Side-chain swaps in a minibinder for a Chloroflexota protein

The target is a pyridoxamine 5'-phosphate oxidase N-terminal domain-containing protein from Chloroflexota.

Target sequence: MTSQLSDWARQFLHELHYAVLSTLNPDGSAQLTTMWYVLGDDATIIMSTLTHVRKVKNLRRDARIAICVPDGNRYVSLSGQASICEEQSRVRRDIEQLVQRYVPDEAARPQTVELLFGQGRVSLHFTPEKVTEFSL

Starting binder sequence: MVKEQLLKVIDVMIERSKDEEEKEMLKIVREFVEKYAKPNETYDELIKKAEELIKENPNDEELRKAAEGLIKFFEDDGFDEMSLFVVVHLM

Modelled complex:
Amino acid sequence: MTSQLSDWARQFLHELHYAVLSTLNPDGSAQLTTMWYVLGDDATIIMSTLTHVRKVKNLRRDARIAICVPDGNRYVSLSGQASICEEQSRVRRDIEQLVQRYVPDEAARPQTVELLFGQGRVSLHFTPEKVTEFSL
Amino acid sequence: MVKEQLLKVIDVMIERSKDEEEKEMLKIVREFVEKYAKPNETYDELIKKAEELIKENPNDEELRKAAEGLIKFFEDDGFDEMSLFVVVHLM
């Protein structure tokens, strides 16, 4: 299975959807949460989260990461290896991209960025290694 | 401000809780935040402060319970989701 996203999958992921993130707990079970995401130009998946939460602790121990982005009976699932970014300039830039995508009120975006960044966040990045898609 | 948003998140969680033990712990955590958090401290800085207070006051059971409750509160994935909701929709 290739890591290359099809044109359909790229377009689907650019539509406004939410991801279900999977990380691995210490006992090997899955921890599932919903996440904002953005697909970067280089096909990197970018997400933002609080520094001390279970999903981050899971990824520091075991970098295997997956998302499923559903829309009714359509979906794209992506998996790979996470990198956790703590560089503050990149963390802020990632938050700005996510806020632009998910907060429709342009006037609210600067304050939303400041509030989220001020919480103390990390970015989660991965490049898909395995891709599954379904569009029927 | 970070303190203001944290207190708002805690208040929303208290209002939504259907578990009296959870609600009581959230109130204890709220009092800790009100007393010890500075307006511009990040959540990371507040966690470190809670850890230091536990270490400095090993026999203060009320302080220990509140500080440990705060640390556990920040580890919950549900808090990440609620904090985002509050920031986007209620502030």

Every structure and binding effect here is computed, not measured.

Trial 1. Adding D77P, D80L and L84R to the starting binder, our first parent, should make binding far weaker. In the parent, D77 hydrogen-bonds to target Q31 and the backbone of R54 and K55, D80 forms salt bridges with target K55 and R121, and L84 rests against target W36 and L116. The variant cannot be placed reliably, but removing two acids and adding an arginine probably suits this positive patch poorly.

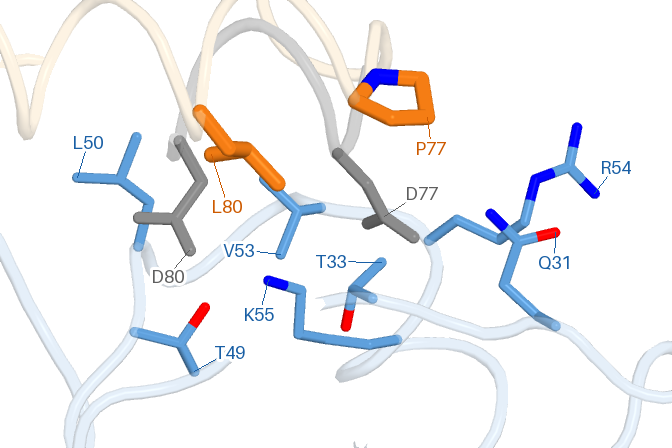
D80L and D77P laid onto the parent's pose near target K55 and L50, with old side chains gray, new ones orange and target residues blue. Dashes in these pictures mark polar contacts in a single prediction; the text goes by what most predictions agree on, which may be fewer bonds.

Trial 2. If D44E and D77L are introduced, the predicted verdict is impaired binding. The first lengthens an acid that hydrogen-bonds to target H52, and the second removes binder D77's hydrogen-bonding group. No dependable complex emerges, and neither swap can be singled out.

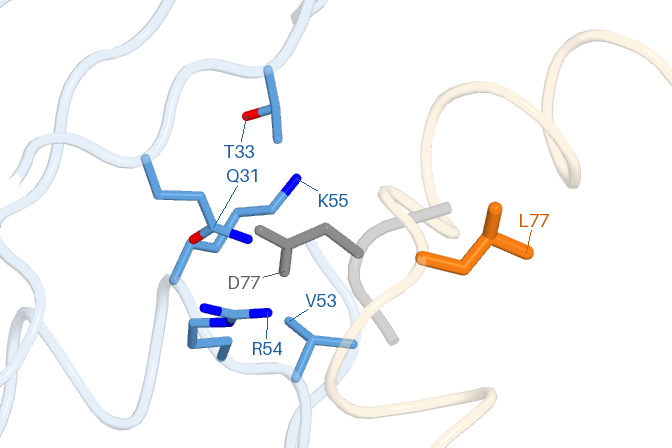
D77L beside target Q31, R54 and K55.

Trial 3. The takeaway for D44Y, F79Y and V88M is that modelled binding deteriorates. The original residues touch target H52, L50 and W36, respectively. Each replacement is larger, so crowding is plausible, but the variant's placement is too uncertain to tell.

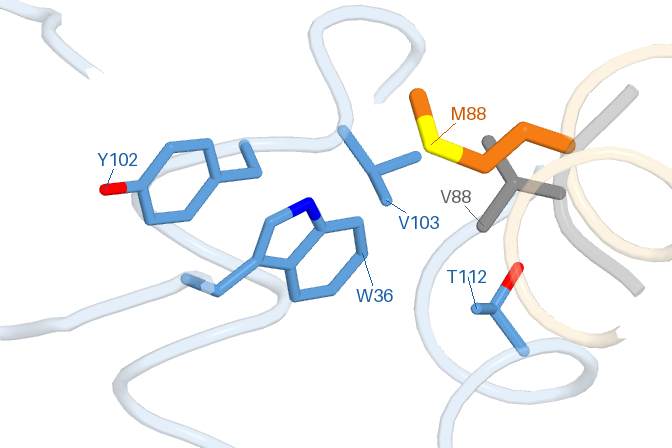
V88M beside target W36, V103 and T112.

Trial 4. For D77N with L84S, the computed effect on binding is unfavorable. Binder N77 keeps hydrogen bonds to target Q31 and the K55 backbone but loses the one to R54. Binder S84 gives up packing against target W36 and L116 for a hydrogen bond to R121, which may be poor compensation for the lost hydrophobic contact.

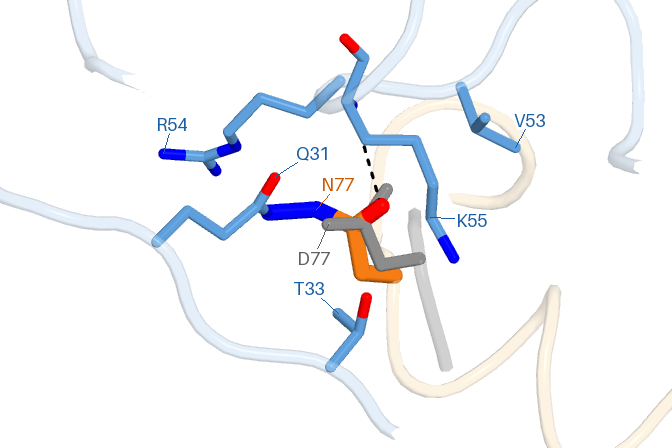
D77N beside target Q31, T33, R54 and K55.

Trial 5. Adding E75I, D80F and L84F should weaken binding greatly. In the parent, E75 pairs with target K57, and D80 with target K55 and R121. Hydrophobic replacements cannot form those salt bridges, and binder F84 adds bulk near target W36. These are likely costs, though there is no trustworthy structure to check.

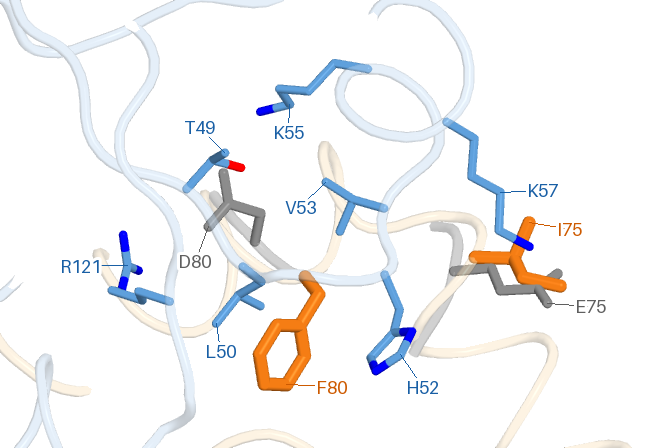
D80F and E75I laid onto the parent's pose near target K55, K57 and R121.

Trial 6. With F74H, F79V and D80N introduced, the predicted verdict is severe impairment. Binder F74 only grazes target H52 and V53, while F79 leans on target L50. Asparagine keeps roughly the shape of binder D80 without its charge, making lost salt bridges a reasonable suspect, but the variant has no clear binding position.

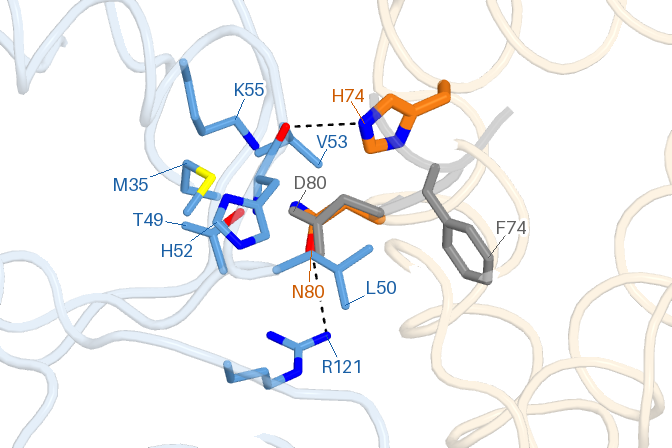
D80N and F74H near target H52, K55 and R121.

Trial 7. The takeaway for Q5E, T42S and D80E is that predicted binding improves. Binder E5 keeps a hydrogen bond to target Q119 and packs against L115 instead of bonding to its backbone. Binder S42 stays peripheral. Binder E80 retains its links to target T49 and K55 and reaches V53, though the R121 salt bridge drops out. Elsewhere, binder S83 gains a hydrogen bond to target Q119. Credit cannot be divided, and all three swaps enter the new parent.

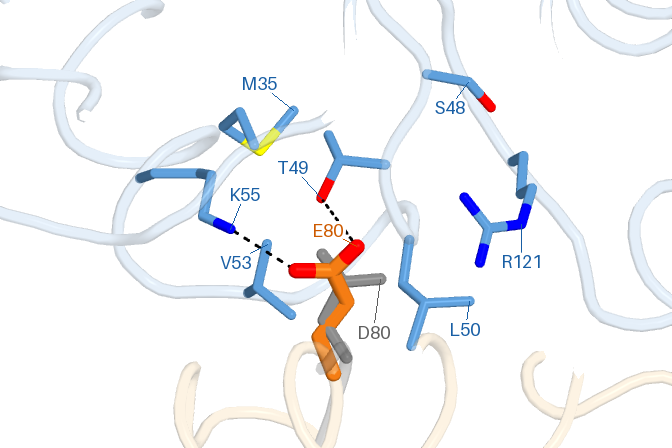
D80E among target T49, L50, V53 and K55.

Trial 8. For Y43D, the computed effect on binding is unfavorable. The tyrosine, on the binder's third helix, lies against target L50 and Q119 and shares a backbone hydrogen bond with Q119. Aspartate hardly reaches the target, and even the backbone bond disappears, suggesting that side-chain packing helps seat this helix.

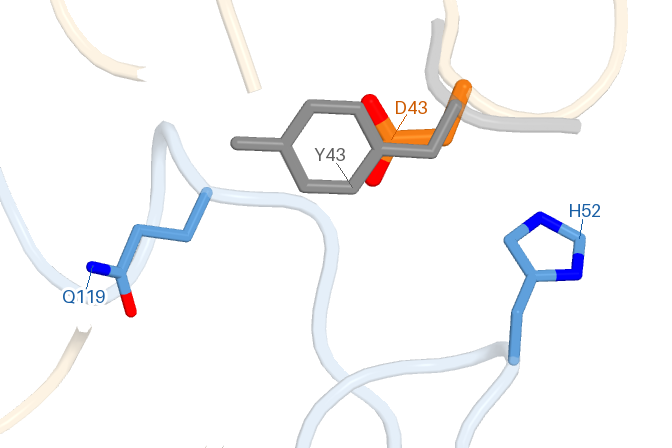
Y43D near target H52 and Q119, with the parent laid onto the new pose.

Trial 9. Adding E75K, L84E and V87L should make binding weaker. Reversing the charge at binder position 75 removes the salt bridge to target K57 but spares the backbone bond to R54. Binder E84 trades packing on target W36 for a salt bridge with R121, while binder L87 still meets target L115 and L116. A new charge pair does not guarantee a net gain.

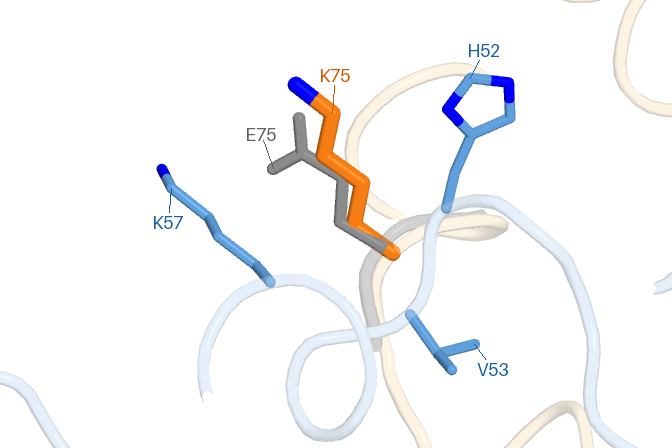
E75K near target H52, V53 and K57.

Trial 10. If F79A is introduced, the predicted verdict is improved binding. The phenylalanine touches target L50, whereas alanine makes no lasting contact. However, binder Y43 gains another hydrogen bond to target Q119, and binder L84 recovers packing on target L116 that was lost in trial 7. Removing the ring may let its neighbors settle better. This variant becomes the parent.

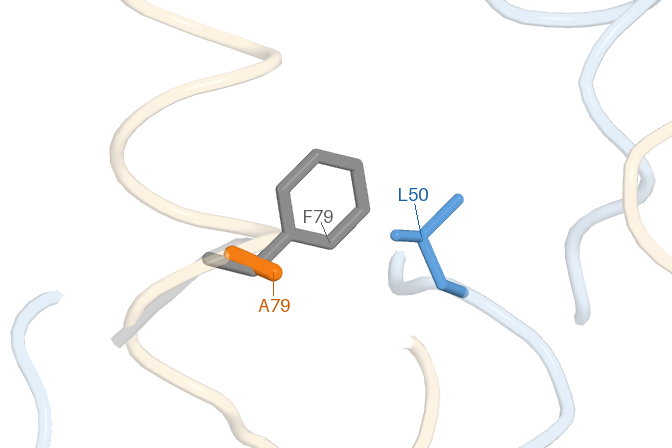
F79A beside target L50.

Trial 11. The takeaway for V87K is that modelled binding deteriorates. Valine sits against T112, L115 and L116 on a target helix. Lysine loses L116, as does binder L84, and binder D77 loses a salt bridge to target K55. A long, charged side chain probably fits this largely hydrophobic patch badly.

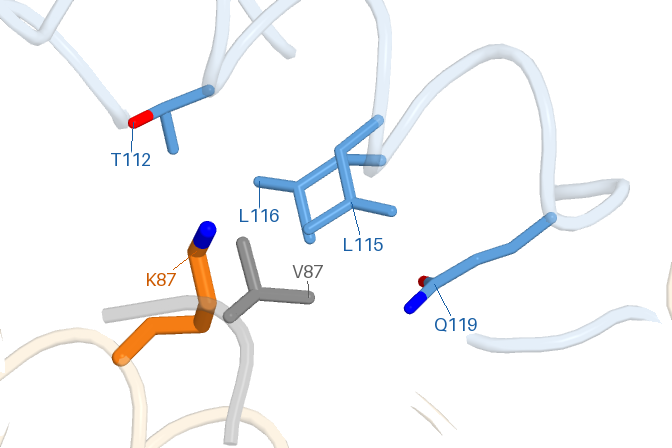
V87K beside target T112, L115 and L116.

Trial 12. For E75P, L84Y and M91W, the computed effect is strongly unfavorable. Proline cannot pair with target K57 and may distort the binder's fourth helix. The aromatics may crowd the places where binder L84 meets target W36 and L116 and binder M91 meets target L115. Without a reliable complex, both ideas remain conjecture.

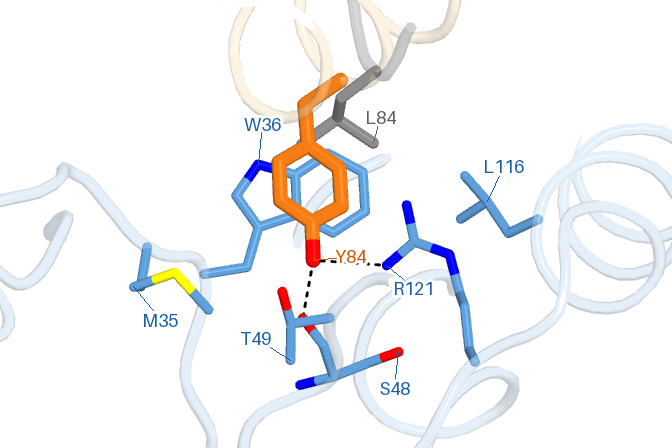
L84Y near target W36, L116 and R121.

Trial 13. Adding Y43I, I47L and D77N should make binding much weaker. Together they alter the binder's packing against target L50, Q119 and H52 and remove a charge paired with K55. The variant's position is unresolved, so the contacts cannot tell us which change matters most.

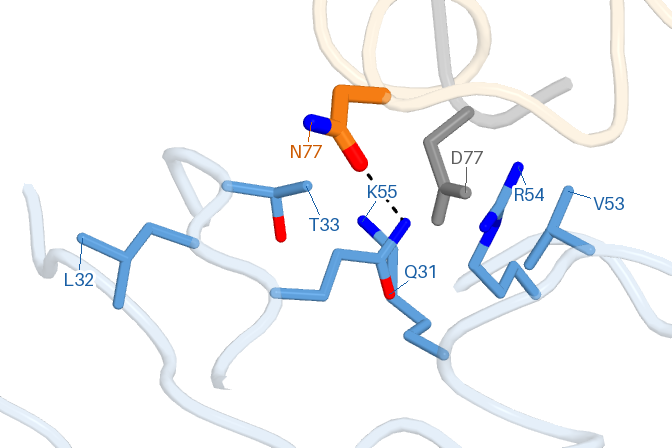
D77N near target Q31, T33 and K55.

Trial 14. If I47E is introduced, the predicted verdict is essentially no change. Glutamate preserves isoleucine's packing against target H52 and adds a hydrogen bond to it, but binder E80 loses its bond to the target L50 backbone and its packing on T49. The gains and losses may cancel, and the parent stays.

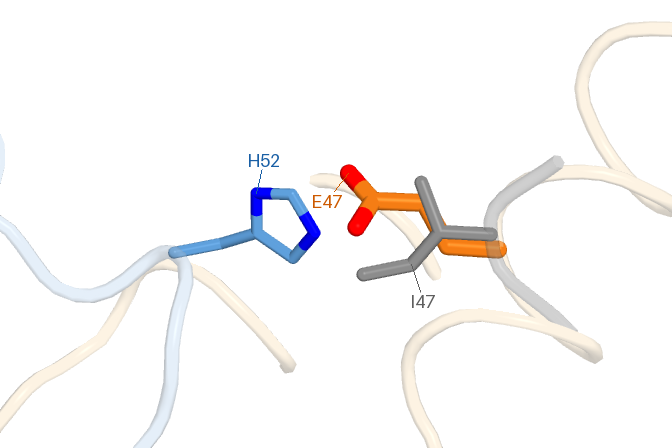
I47E beside target H52.

Trial 15. The takeaway for M1H with D77F is that predicted binding deteriorates. Either residue at binder position 1 merely brushes target L115. Binder F77 loses the aspartate's whole network with target Q31, T33, R54 and K55. The binder also shifts, its E80 leaving target L50 and its L84 leaving target L116, so the cost may extend beyond the swapped sites.

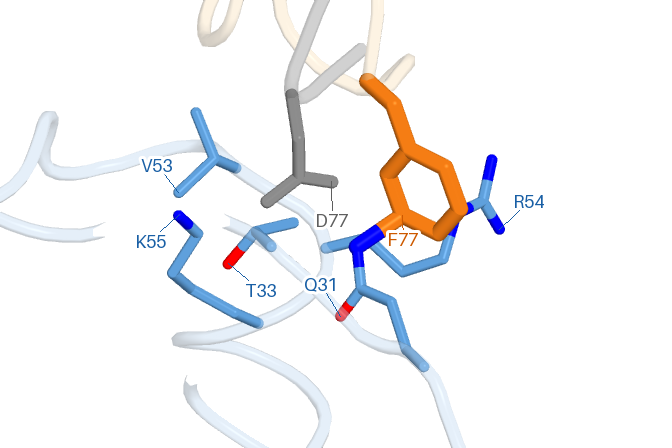
D77F near target Q31, R54 and K55.

Trial 16. For V2E with D76N, the expected effect on binding is strongly unfavorable. Binder V2 rests on target G118, where a charge may be hard to accommodate, while binder D76 only skims target V53. The variant cannot be placed with confidence, and these modest contacts do not explain so large a loss.

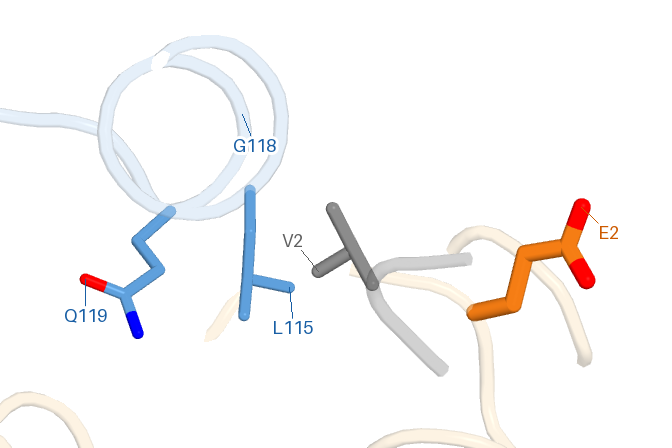
V2E near target L115, G118 and Q119.

Trial 17. Adding E80P should make binding weaker. The parent's glutamate hydrogen-bonds to target T49 and the L50 backbone and pairs with both K55 and R121. Proline offers only packing against target L50 and V53. This lone swap supports the value of an acid here, although proline's backbone constraints may also contribute.

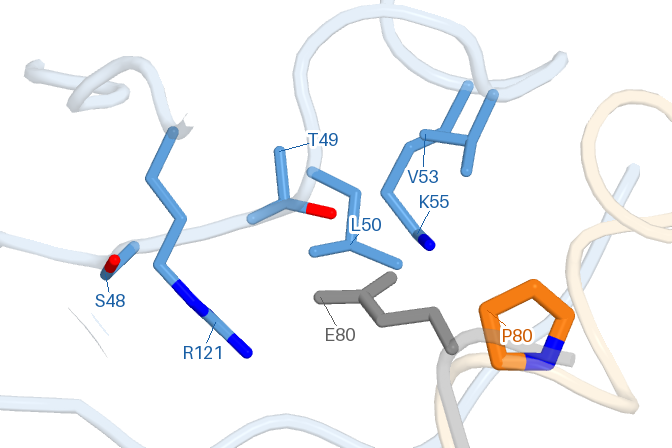
E80P among target T49, L50, K55 and R121.

Trial 18. If D77Q and E80D are introduced, the predicted verdict is improvement. Binder Q77 holds no persistent contact, while the restored D80 keeps the links to target T49, K55 and R121. Binder D76 gains a salt bridge with target R54, and binder D44 and E81 gain packing on target H52 and T33, respectively. The D77 network thus appears dispensable in this setting, perhaps because nearby acids compensate. Both swaps enter the parent, with their separate effects unknown.

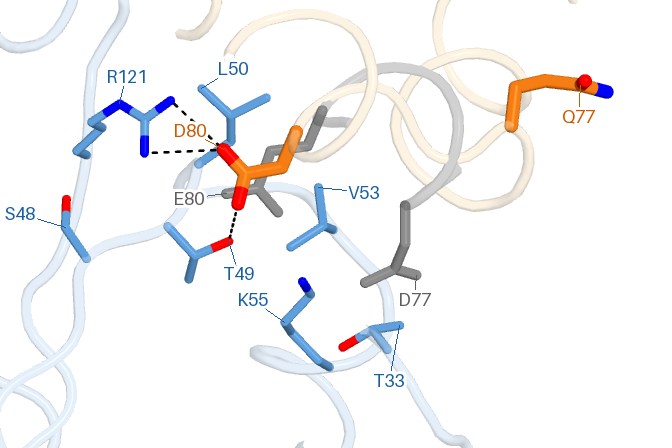
E80D and D77Q near target T49, K55 and R121.

Trial 19. The takeaway for Y43L, I47L and V87L is that modelled binding deteriorates sharply. Binder L43 keeps tyrosine's contacts, but L47 scarcely reaches target H52, and binder L87 loses target T112 and L115. The binder shifts, its V2 and E5 losing their links to target G118 and Q119. All three replacements are hydrophobic, which suggests that shape matters too.

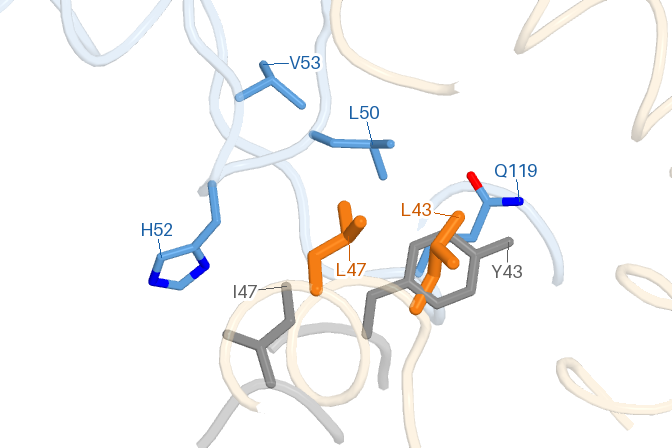
Y43L and I47L near target L50, H52 and Q119.

The best design overall comes from trial 18 and is predicted to bind far better than the start. It carries Q5E, T42S, D77Q and F79A, with position 80 back at aspartate.

Final binder sequence: MVKEELLKVIDVMIERSKDEEEKEMLKIVREFVEKYAKPNESYDELIKKAEELIKENPNDEELRKAAEGLIKFFEDQGADEMSLFVVVHLM

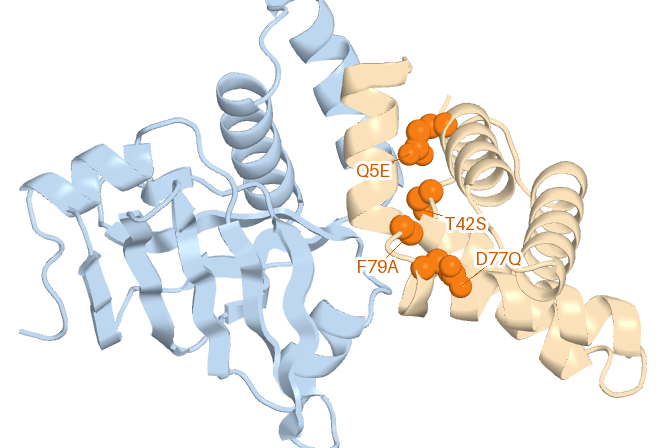
The final complex, with the target pale blue, the binder pale orange and side chains that differ from the start as orange spheres.

The predictions favor a binder that meets this target's positive patch with acids. Binder position 80 takes aspartate or glutamate, facing target K55 and R121, and every variant without an acid there fares worse. In the best design, binder E75, D76 and E81 add salt bridges to target K57, R54 and K55, respectively. Binder position 77 can be glutamine, at least alongside A79 and D80, although its other replacements all appear in poorer variants.

Around those charges, the predictions favor well-fitted packing: binder Y43 against target L50 and Q119, binder V2 against target G118, and binder L84, V87 and V88 across target W36, T112, L115 and L116. Binder E5 and S83 supply hydrogen bonds to target Q119, and binder D44 to target T51 and H52. Alanine is preferred to phenylalanine at binder position 79, while position 47 accepts isoleucine or glutamate. The clearest things to avoid in the binder are aspartate at 43, proline at 80 and lysine at 87. Polar, charged or aromatic replacements for L84 also look unfavorable, though that evidence comes only from combined swaps.